A binder for this site on the dipteran Cx9C motif-containing protein 4 faces a mixed chemical problem. Nonpolar side chains lie among charged and polar ones across the target's helices and loops, so a partner must shield the greasy surface from water while leaving the neighbouring charges paired or solvated. Every structure here is computed, and every statement about binding is inferred from those models rather than measured.

Target sequence: MSSKKSKDPCKVSACRIQTCLKEHKFDETRCYDVLEAMRQCCLKWHQVSLCCSGIKLDRDYLADKEAADREREQQQKKQQQQE

Starting minibinder, 63 residues: QLNYPHELSEEMMRILFHIFVPIMKEPGAKHEGVELEVALHAIQQMEENGKYREAEELKRALQ

Co-folded model of the target and the binder:
Amino acid sequence: MSSKKSKDPCKVSACRIQTCLKEHKFDETRCYDVLEAMRQCCLKWHQVSLCCSGIKLDRDYLADKEAADREREQQQKKQQQQE
Amino acid sequence: QLNYPHELSEEMMRILFHIFVPIMKEPGAKHEGVELEVALHAIQQMEENGKYREAEELKRALQ
């Protein structure tokens, strides 16, 4: 049986997701870059990384990032106009 | 007062569940700081979305 010690090759990437969410008040749309980095790690290691069990390997987080960046820019314009 | 204005998506709750259980159960893991805060909000979001089994598993991982 494999050890339960921290041998997960994608743990660092997984922890960056947690940090990003906390830093951005759980706005996951600001974290698609770290999600993409996690997906890239899971492309290599999904067969051995338990952290990768929830990652969809074929999801394009960069497309989501572009869409989120566009929506965020529109929200910033709205907030500037609310005065 | 709500702590955070953004709800977690179904995908994010699944991602966090599969991250937390193996990481939070590691020997020497501390249940504090960023990991604890993220886990507590994930638990709350899971319960609000009917994911009671996942929420209970995370709660057990924090003990």
């Amino acid at each position: 049986m494999s050890s339960k010690k921290s041998k997960d090759p994608c743990k660092v990437s997984a922890c960056r997701i947690q940090t990003c969410l906390k830093e951005h008040k759980f706005d996951e749309t600001r974290c698609y870059d770290v999600l993409e980095a996690m997906r890239q790690c899971c492309l290599k290691w999904h067969q051995v990384s338990l952290c990768c069990s929830g990652i969809k390997l074929d999801r394009d987080y960069l497309a989501d990032k572009e869409a989120a960046d566009r929506e965020r820019e529109q929200q910033q314009k709205k907030q500037q106009q609310q005065e | 007062q709500l702590n955070y204005p953004h709800e977690l998506s179904e995908e994010m709750m699944r991602i966090l569940f599969h991250i937390f259980v193996p990481i939070m159960k590691e020997p020497g893991a501390k249940h504090e700081g960023v990991e604890l805060e993220v886990a507590l909000h994930a638990i709350q979001q899971m319960e609000e979305n009917g994911k009671y089994r996942e929420a209970e598993e995370l709660k057990r991982a924090l003990q």

The binder meets the target with its first two helices and adjoining loops. Each design is made from the current lead and compared with it, beginning with the starting sequence, and edits carry forward only where stated.

## Design 1: His41→Tyr

His41, in the binder's second helix, rests against target Phe26. Replacing it with tyrosine is expected to enhance affinity, and this design becomes the current lead. Tyr41 keeps the same partner, probably offering it a broader aromatic surface. Elsewhere, binder Pro5 and His6 gain contact with target Lys25 and Phe26, respectively, and binder Arg14 hydrogen-bonds to the backbone of target Gly54.

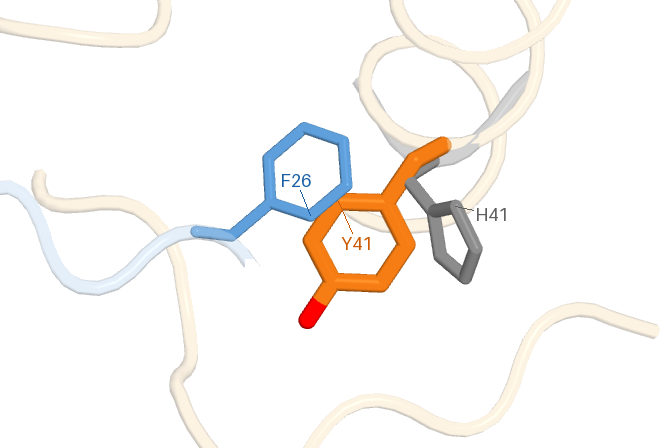
His41→Tyr beside target Phe26, with the old side chain in gray, the new one in orange and the target in blue. Throughout, dashed lines are the polar contacts of just the one model drawn; some don't hold up in repeat predictions, and the text doesn't count them.

## Design 2: His18→Ile

In the first helix, isoleucine replaces binder His18, which lies against target Ser53 and Gly54. The edit is predicted to diminish binding. Ile18 touches only Gly54, and binder Arg14 stops packing against that glycine. A branched hydrocarbon may suit this backbone-rich patch less well than a flat, polar ring.

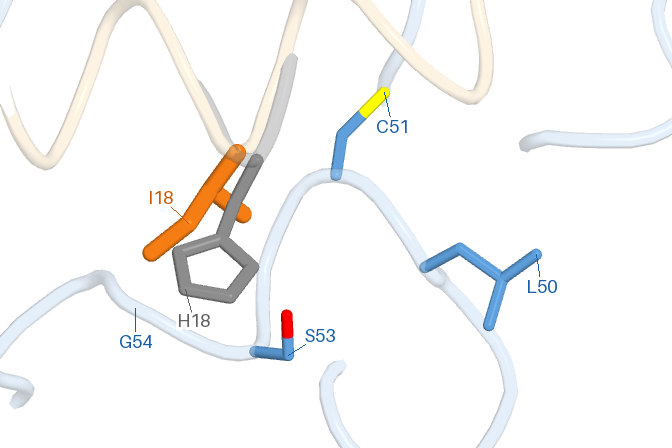
His18→Ile with target Leu50, Cys51, Ser53 and Gly54.

## Design 3: Glu26→Lys and Tyr41→Ile

The edits replace binder Glu26, a loop residue salt-bridged to target Lys11, and Tyr41, which contacts target Phe26. Together they are expected to reduce affinity. Lys26 finds no stable partner, while Ile41 still meets Phe26. The binder's N-terminal loop also rearranges its contacts: Tyr4 leaves target Lys25 and Phe26 as Asn3, Pro5 and His6 make new ones there. Either the charge reversal or the lost ring could be responsible.

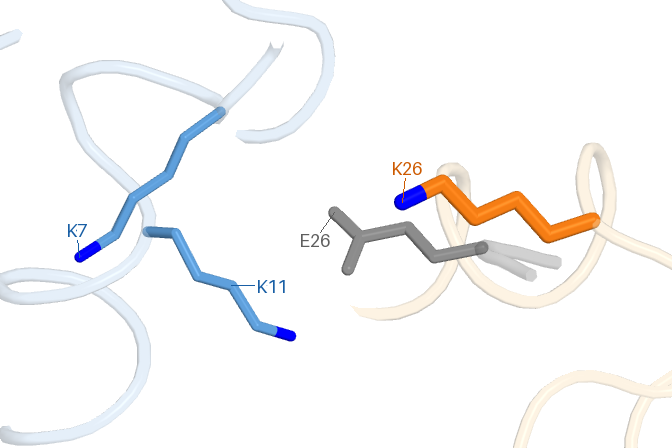
Glu26→Lys with target Lys7 and Lys11.

## Design 4: Ile15→Phe

Binder Ile15, in the first helix, sits against target Ile55. With phenylalanine here, binding is predicted to diminish sharply. Phe15 reaches target Ile17 and Met38 as well as Ile55, but binder Arg14 loses its hydrogen bond and packing with target Gly54. The larger ring probably props the helix out of position, so touching more residues need not mean fitting better.

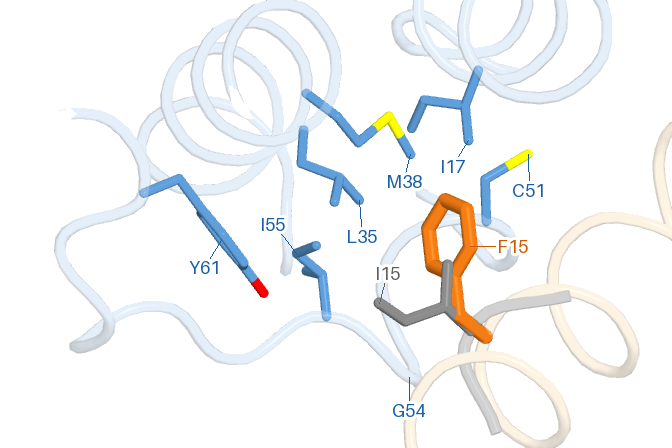
Ile15→Phe among target residues including Ile17, Met38, Gly54 and Ile55.

## Design 5: Glu11→Pro and Ile19→Lys

Both edits fall in the binder's first helix, where Glu11 forms a salt bridge with target Arg59 and a hydrogen bond with Tyr61, and Ile19 covers target Ala14. The pair is expected to reduce affinity. Pro11 only grazes Arg59, while Lys19 lies along target Ala14 and Cys15 and hydrogen-bonds to Gln18. That bond may not repay the lost glutamate interactions or the cost of placing a charge on nonpolar surface.

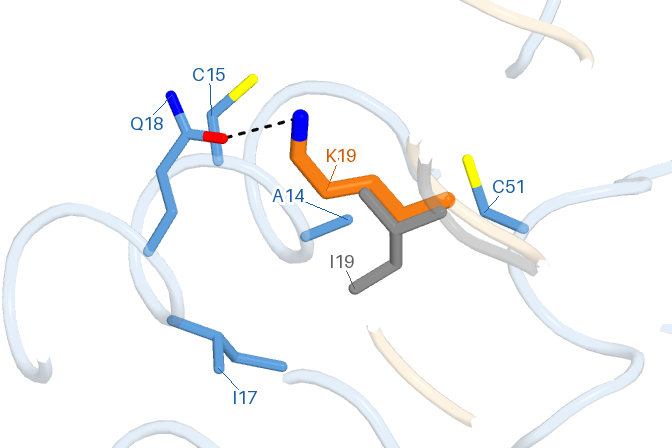
Ile19→Lys with target Ala14, Cys15, Ile17, Gln18 and Cys51.

## Design 6: His6→Asn

Asparagine replaces His6, a binder loop residue touching target Phe26 and Asp27. Predicted binding is essentially unchanged. Asn6 keeps both contacts and adds a hydrogen bond to the backbone of target Lys25, which may simply replace one made with water.

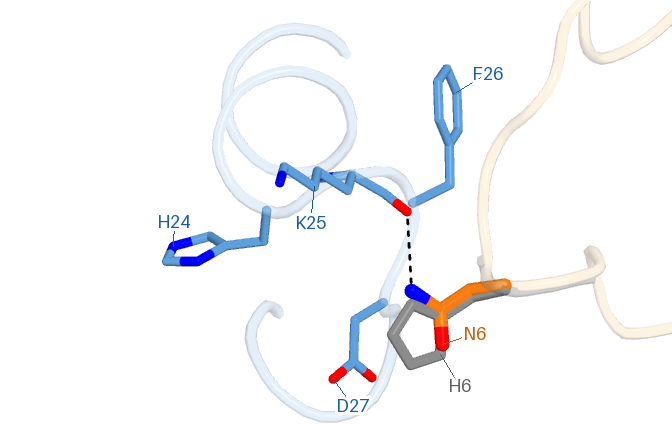
His6→Asn with target His24, Lys25, Phe26 and Asp27.

## Design 7: Glu26→Tyr

This edit exchanges binder Glu26, the salt-bridge partner of target Lys11, for a neutral aromatic residue. Affinity is expected to stay about the same. Tyr26 makes no lasting contact, and binder Ile23 loses touch with target Lys11 and Cys51. The salt bridge thus appears dispensable, although removing a charge is milder than reversing it, as design 3 does.

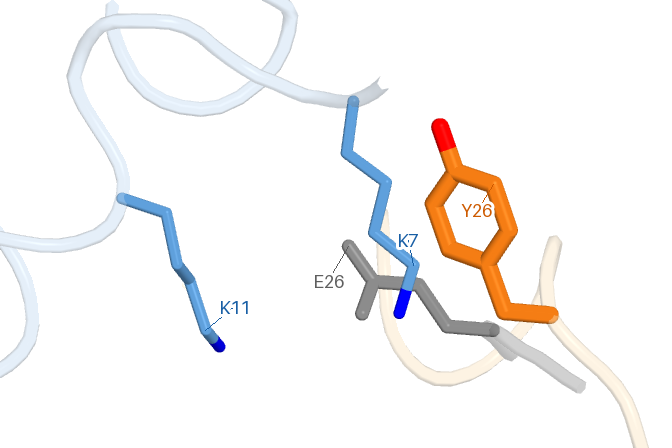
Glu26→Tyr with target Lys7 and Lys11.

## Design 8: Glu35→His

Binder Glu35, in the second helix, only brushes target Cys15 and Gln18. Histidine leaves predicted affinity much as it is. His35 settles against both residues and hydrogen-bonds to Gln18, so the contacts do not explain the lack of a gain.

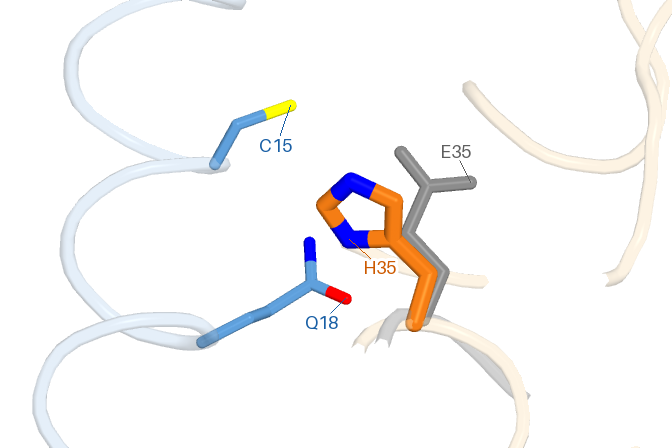
Glu35→His beside target Cys15 and Gln18.

## Design 9: Pro22→Ala

Alanine takes the place of binder Pro22, which contacts target Leu50 and Cys51 from the first helix. The edit is predicted to boost binding and joins Tyr41 in the current lead. Ala22 touches the same residues, suggesting that the benefit comes from removing proline, whose ring constrains the backbone and leaves no amide hydrogen for helical bonding.

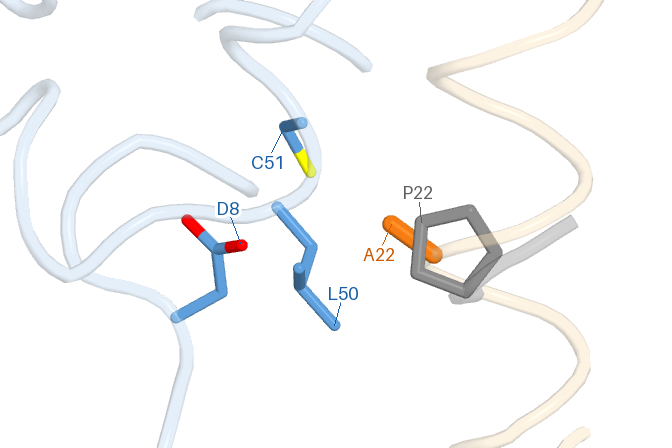
Pro22→Ala with target Asp8, Leu50 and Cys51.

## Design 10: Glu7→Lys

The charge is reversed at binder Glu7, a loop residue in marginal contact with target Glu28. No appreciable shift in affinity is expected. Lys7 merely skims target Phe26, and the position is probably too peripheral for its charge to matter.

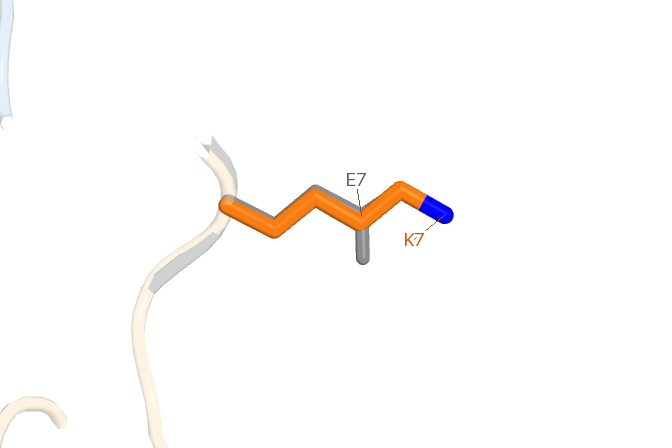
Glu7→Lys, with no target residue close enough to be drawn.

## Design 11: Ala22→Gly

Glycine removes the methyl group from binder Ala22, which rests on target Leu50 and Cys51. Binding is predicted to hold steady, and the current lead keeps alanine. Gly22 scarcely reaches either residue, which supports the inference that being free of proline matters more here than side-chain packing.

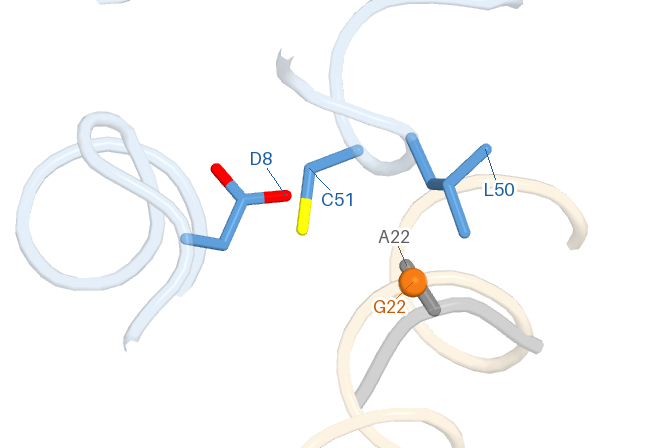
Ala22→Gly with target Asp8, Leu50 and Cys51.

## Design 12: Arg14→Ala and Leu16→Pro

In the binder's first helix, Arg14 hydrogen-bonds to the backbone of target Gly54, near the like charge of Lys56, while Leu16 meets target Leu21. Editing both is expected to reduce affinity severely. The binder can no longer be placed reliably, so no new contacts can be described. A proline disrupting the middle of this helix is the likelier cause, though it is not tested alone.

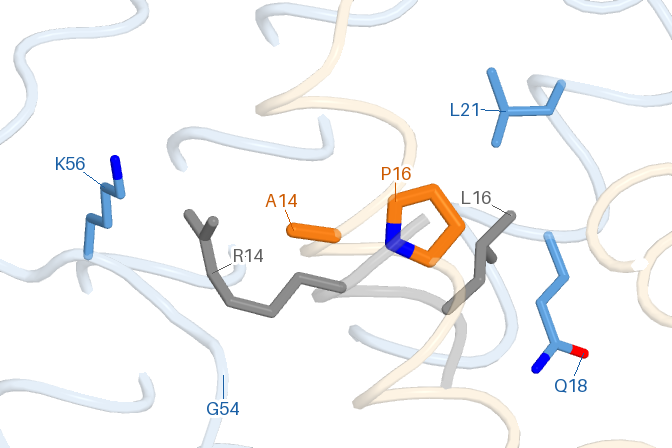
Arg14→Ala and Leu16→Pro with target Gln18, Leu21, Gly54 and Lys56.

## Design 13: Glu11→Arg and Ala22→Glu

This design reverses the charge of binder Glu11, partner to target Arg59 and Tyr61, and adds a charge at Ala22, beside target Leu50 and Cys51. The combination is predicted to diminish binding greatly. Arg11 hydrogen-bonds to target Tyr32 and pairs with Asp64 but sits close to the positive Arg59, while Glu22 lies against nonpolar Leu50. Repulsion, a partly buried carboxylate or both may outweigh the new bonds.

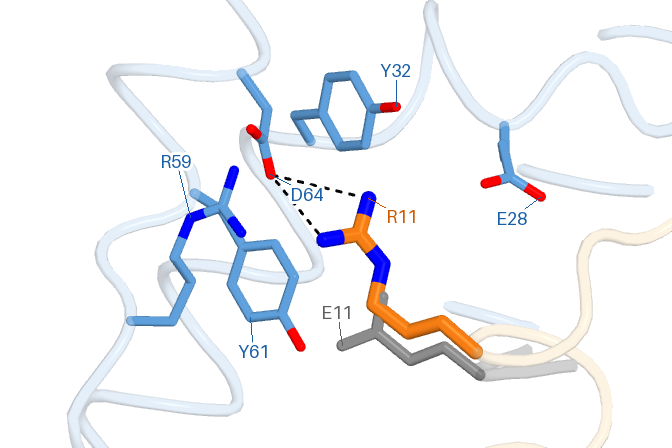
Glu11→Arg with target Glu28, Tyr32, Arg59, Tyr61 and Asp64.

## Design 14: Glu37→Asp and Tyr41→Glu

On the binder's second helix, Glu37 forms a salt bridge with target Lys22 and Tyr41 leans on target Phe26. The two edits are expected to reduce affinity. Asp37 preserves the bridge, and Glu41 still touches Phe26. Suspicion falls mainly on position 41, since a carboxylate is a poor substitute for a ring against phenylalanine.

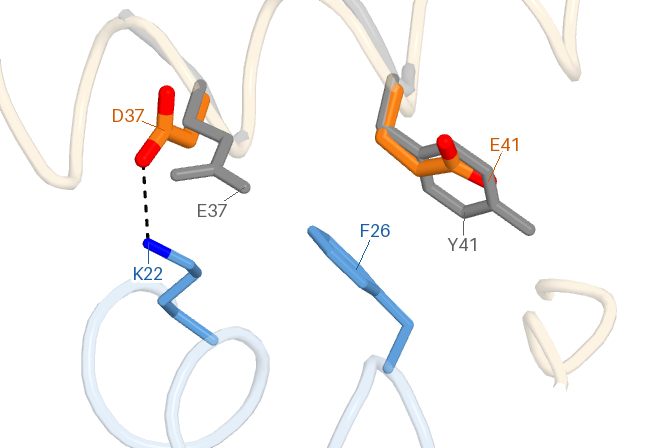
Glu37→Asp and Tyr41→Glu with target Lys22 and Phe26.

## Design 15: Tyr41→Ala

Binder Tyr41, the neighbour of target Phe26, is now edited alone. Predicted binding diminishes steeply. Ala41 remains in contact with Phe26, but binder Tyr4 loses target Lys25. A methyl group presumably covers too little of the phenyl ring, consistent with tyrosine's advantage over the smaller residues tried here.

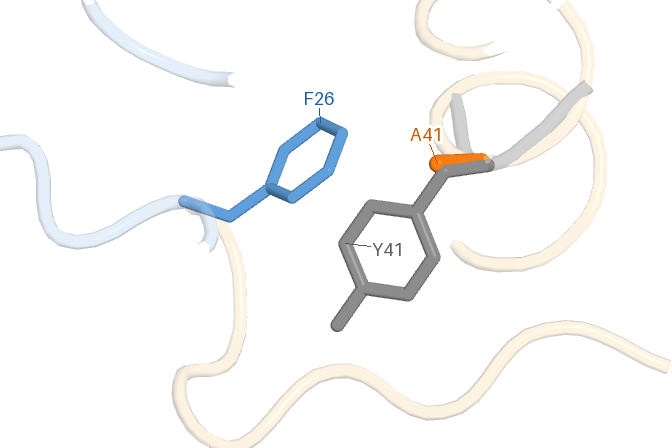
Tyr41→Ala beside target Phe26.

## Design 16: Val34→Phe and Glu37→Asp

Binder Val34 and Glu37 both contact target Lys22 from the second helix, the latter through a salt bridge. Replacing them leaves expected affinity about level. Phe34 makes only glancing contact with target Gln18, Asp37 retains the bridge, and binder Ile23 loses target Lys11. Unless the edits offset each other, the shorter acid is tolerated, which further implicates Glu41 in design 14.

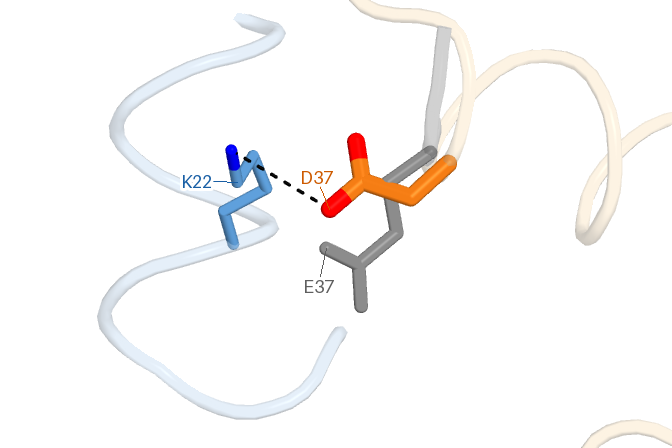
Glu37→Asp beside target Lys22.

## Design 17: His31→Phe and Ala39→Leu

Larger nonpolar residues replace binder His31, in a loop, and Ala39, in the second helix, neither of which touches the target consistently. The pair is predicted to boost binding, and both edits enter the current lead. Phe31 and Leu39 also lack steady target contacts. Binder Arg14 gains contact with target Lys56, while Ser9 loses a backbone hydrogen bond to target Glu28. These shifts do not explain the gain; better packing within the binder is possible, but neither edit can be credited alone.

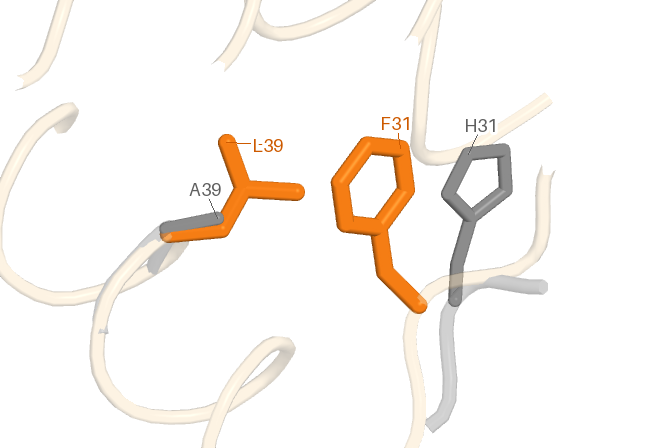
His31→Phe and Ala39→Leu, with no target residue close enough to be drawn.

## Design 18: Val34→Phe

Binder Val34, which touches target Lys22, is changed to phenylalanine on its own. Affinity is expected to remain similar. The ring now spreads over target Met1, Gln18, Thr19 and Lys22, and binder Ser9 regains its backbone hydrogen bond to target Glu28. The contrast with design 16 suggests that Phe34 has no well-defined pocket.

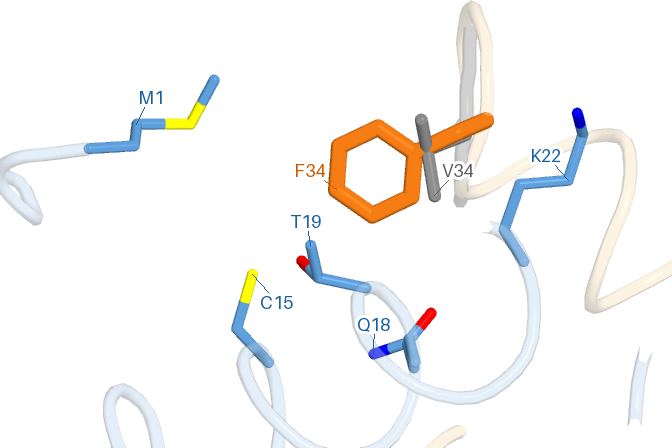
Val34→Phe with target Met1, Cys15, Gln18, Thr19 and Lys22.

## Design 19: Ser9→Lys and Arg14→Asp

The edits replace binder Ser9, a loop residue hydrogen-bonded to target Glu28, and Arg14, which bonds to the backbone of target Gly54 and lies against Lys56. Predicted binding hardly moves, and neither edit is kept. Lys9 rests against Glu28 without the hydrogen bond, and Asp14 only just reaches Gly54. Binder Glu11 gains packing with target Arg59. The lost bonds may be minor, or offset by removing a positive charge near Lys56.

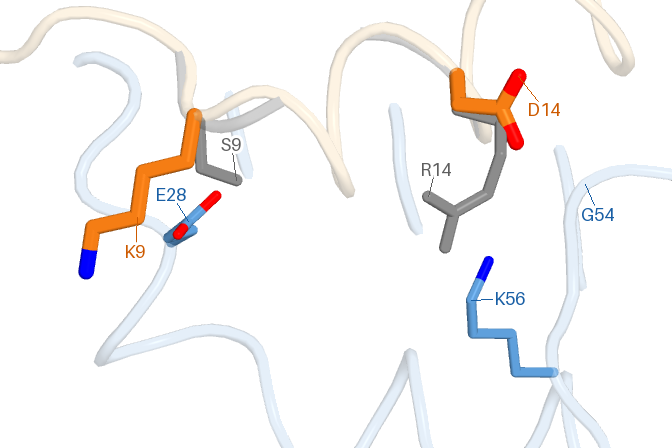
Ser9→Lys and Arg14→Asp with target Glu28, Gly54 and Lys56.

## What the predictions favor

The best design overall is design 17, which carries Pro22→Ala, His31→Phe, Ala39→Leu and His41→Tyr. Together these edits are expected to enhance affinity greatly over the start, and the interface is modelled with confidence.

Final sequence: QLNYPHELSEEMMRILFHIFVAIMKEPGAKFEGVELEVLLYAIQQMEENGKYREAEELKRALQ

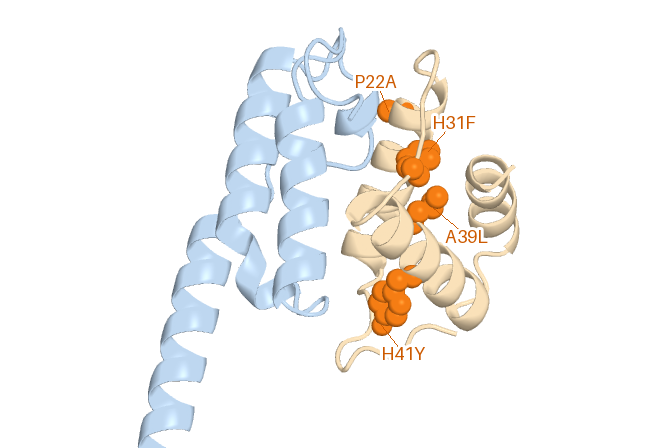
The whole final complex, with the target in pale blue, the binder in pale orange and the side chains that differ from the start as orange spheres.

The predictions favor a large aromatic residue at binder position 41, where tyrosine joins Tyr4, His6, Leu8 and Val38 around target Phe26. They also favor a first helix that lays Met12, Ile15, Leu16 and Ile19 across target Ala14, Leu21, Leu35 and Ile55. Isoleucine is preferred to phenylalanine at binder position 15, histidine to isoleucine at 18, and a small residue to proline at 22. Paired edits suggest, less firmly, an acid at binder position 11 facing target Arg59 and Tyr61, and nonpolar bulk at binder positions 31 and 39, away from the interface.

The changes to avoid are shrinking binder residue 41, crowding position 15 and, on the evidence of paired edits, putting proline in the first helix, a positive charge near target Arg59 or charges against nonpolar target surface. Binder positions 6, 7, 9, 14, 26, 34, 35 and 37 each tolerate at least one substitution, and extra contacts at these positions bring no clear gain in predicted affinity.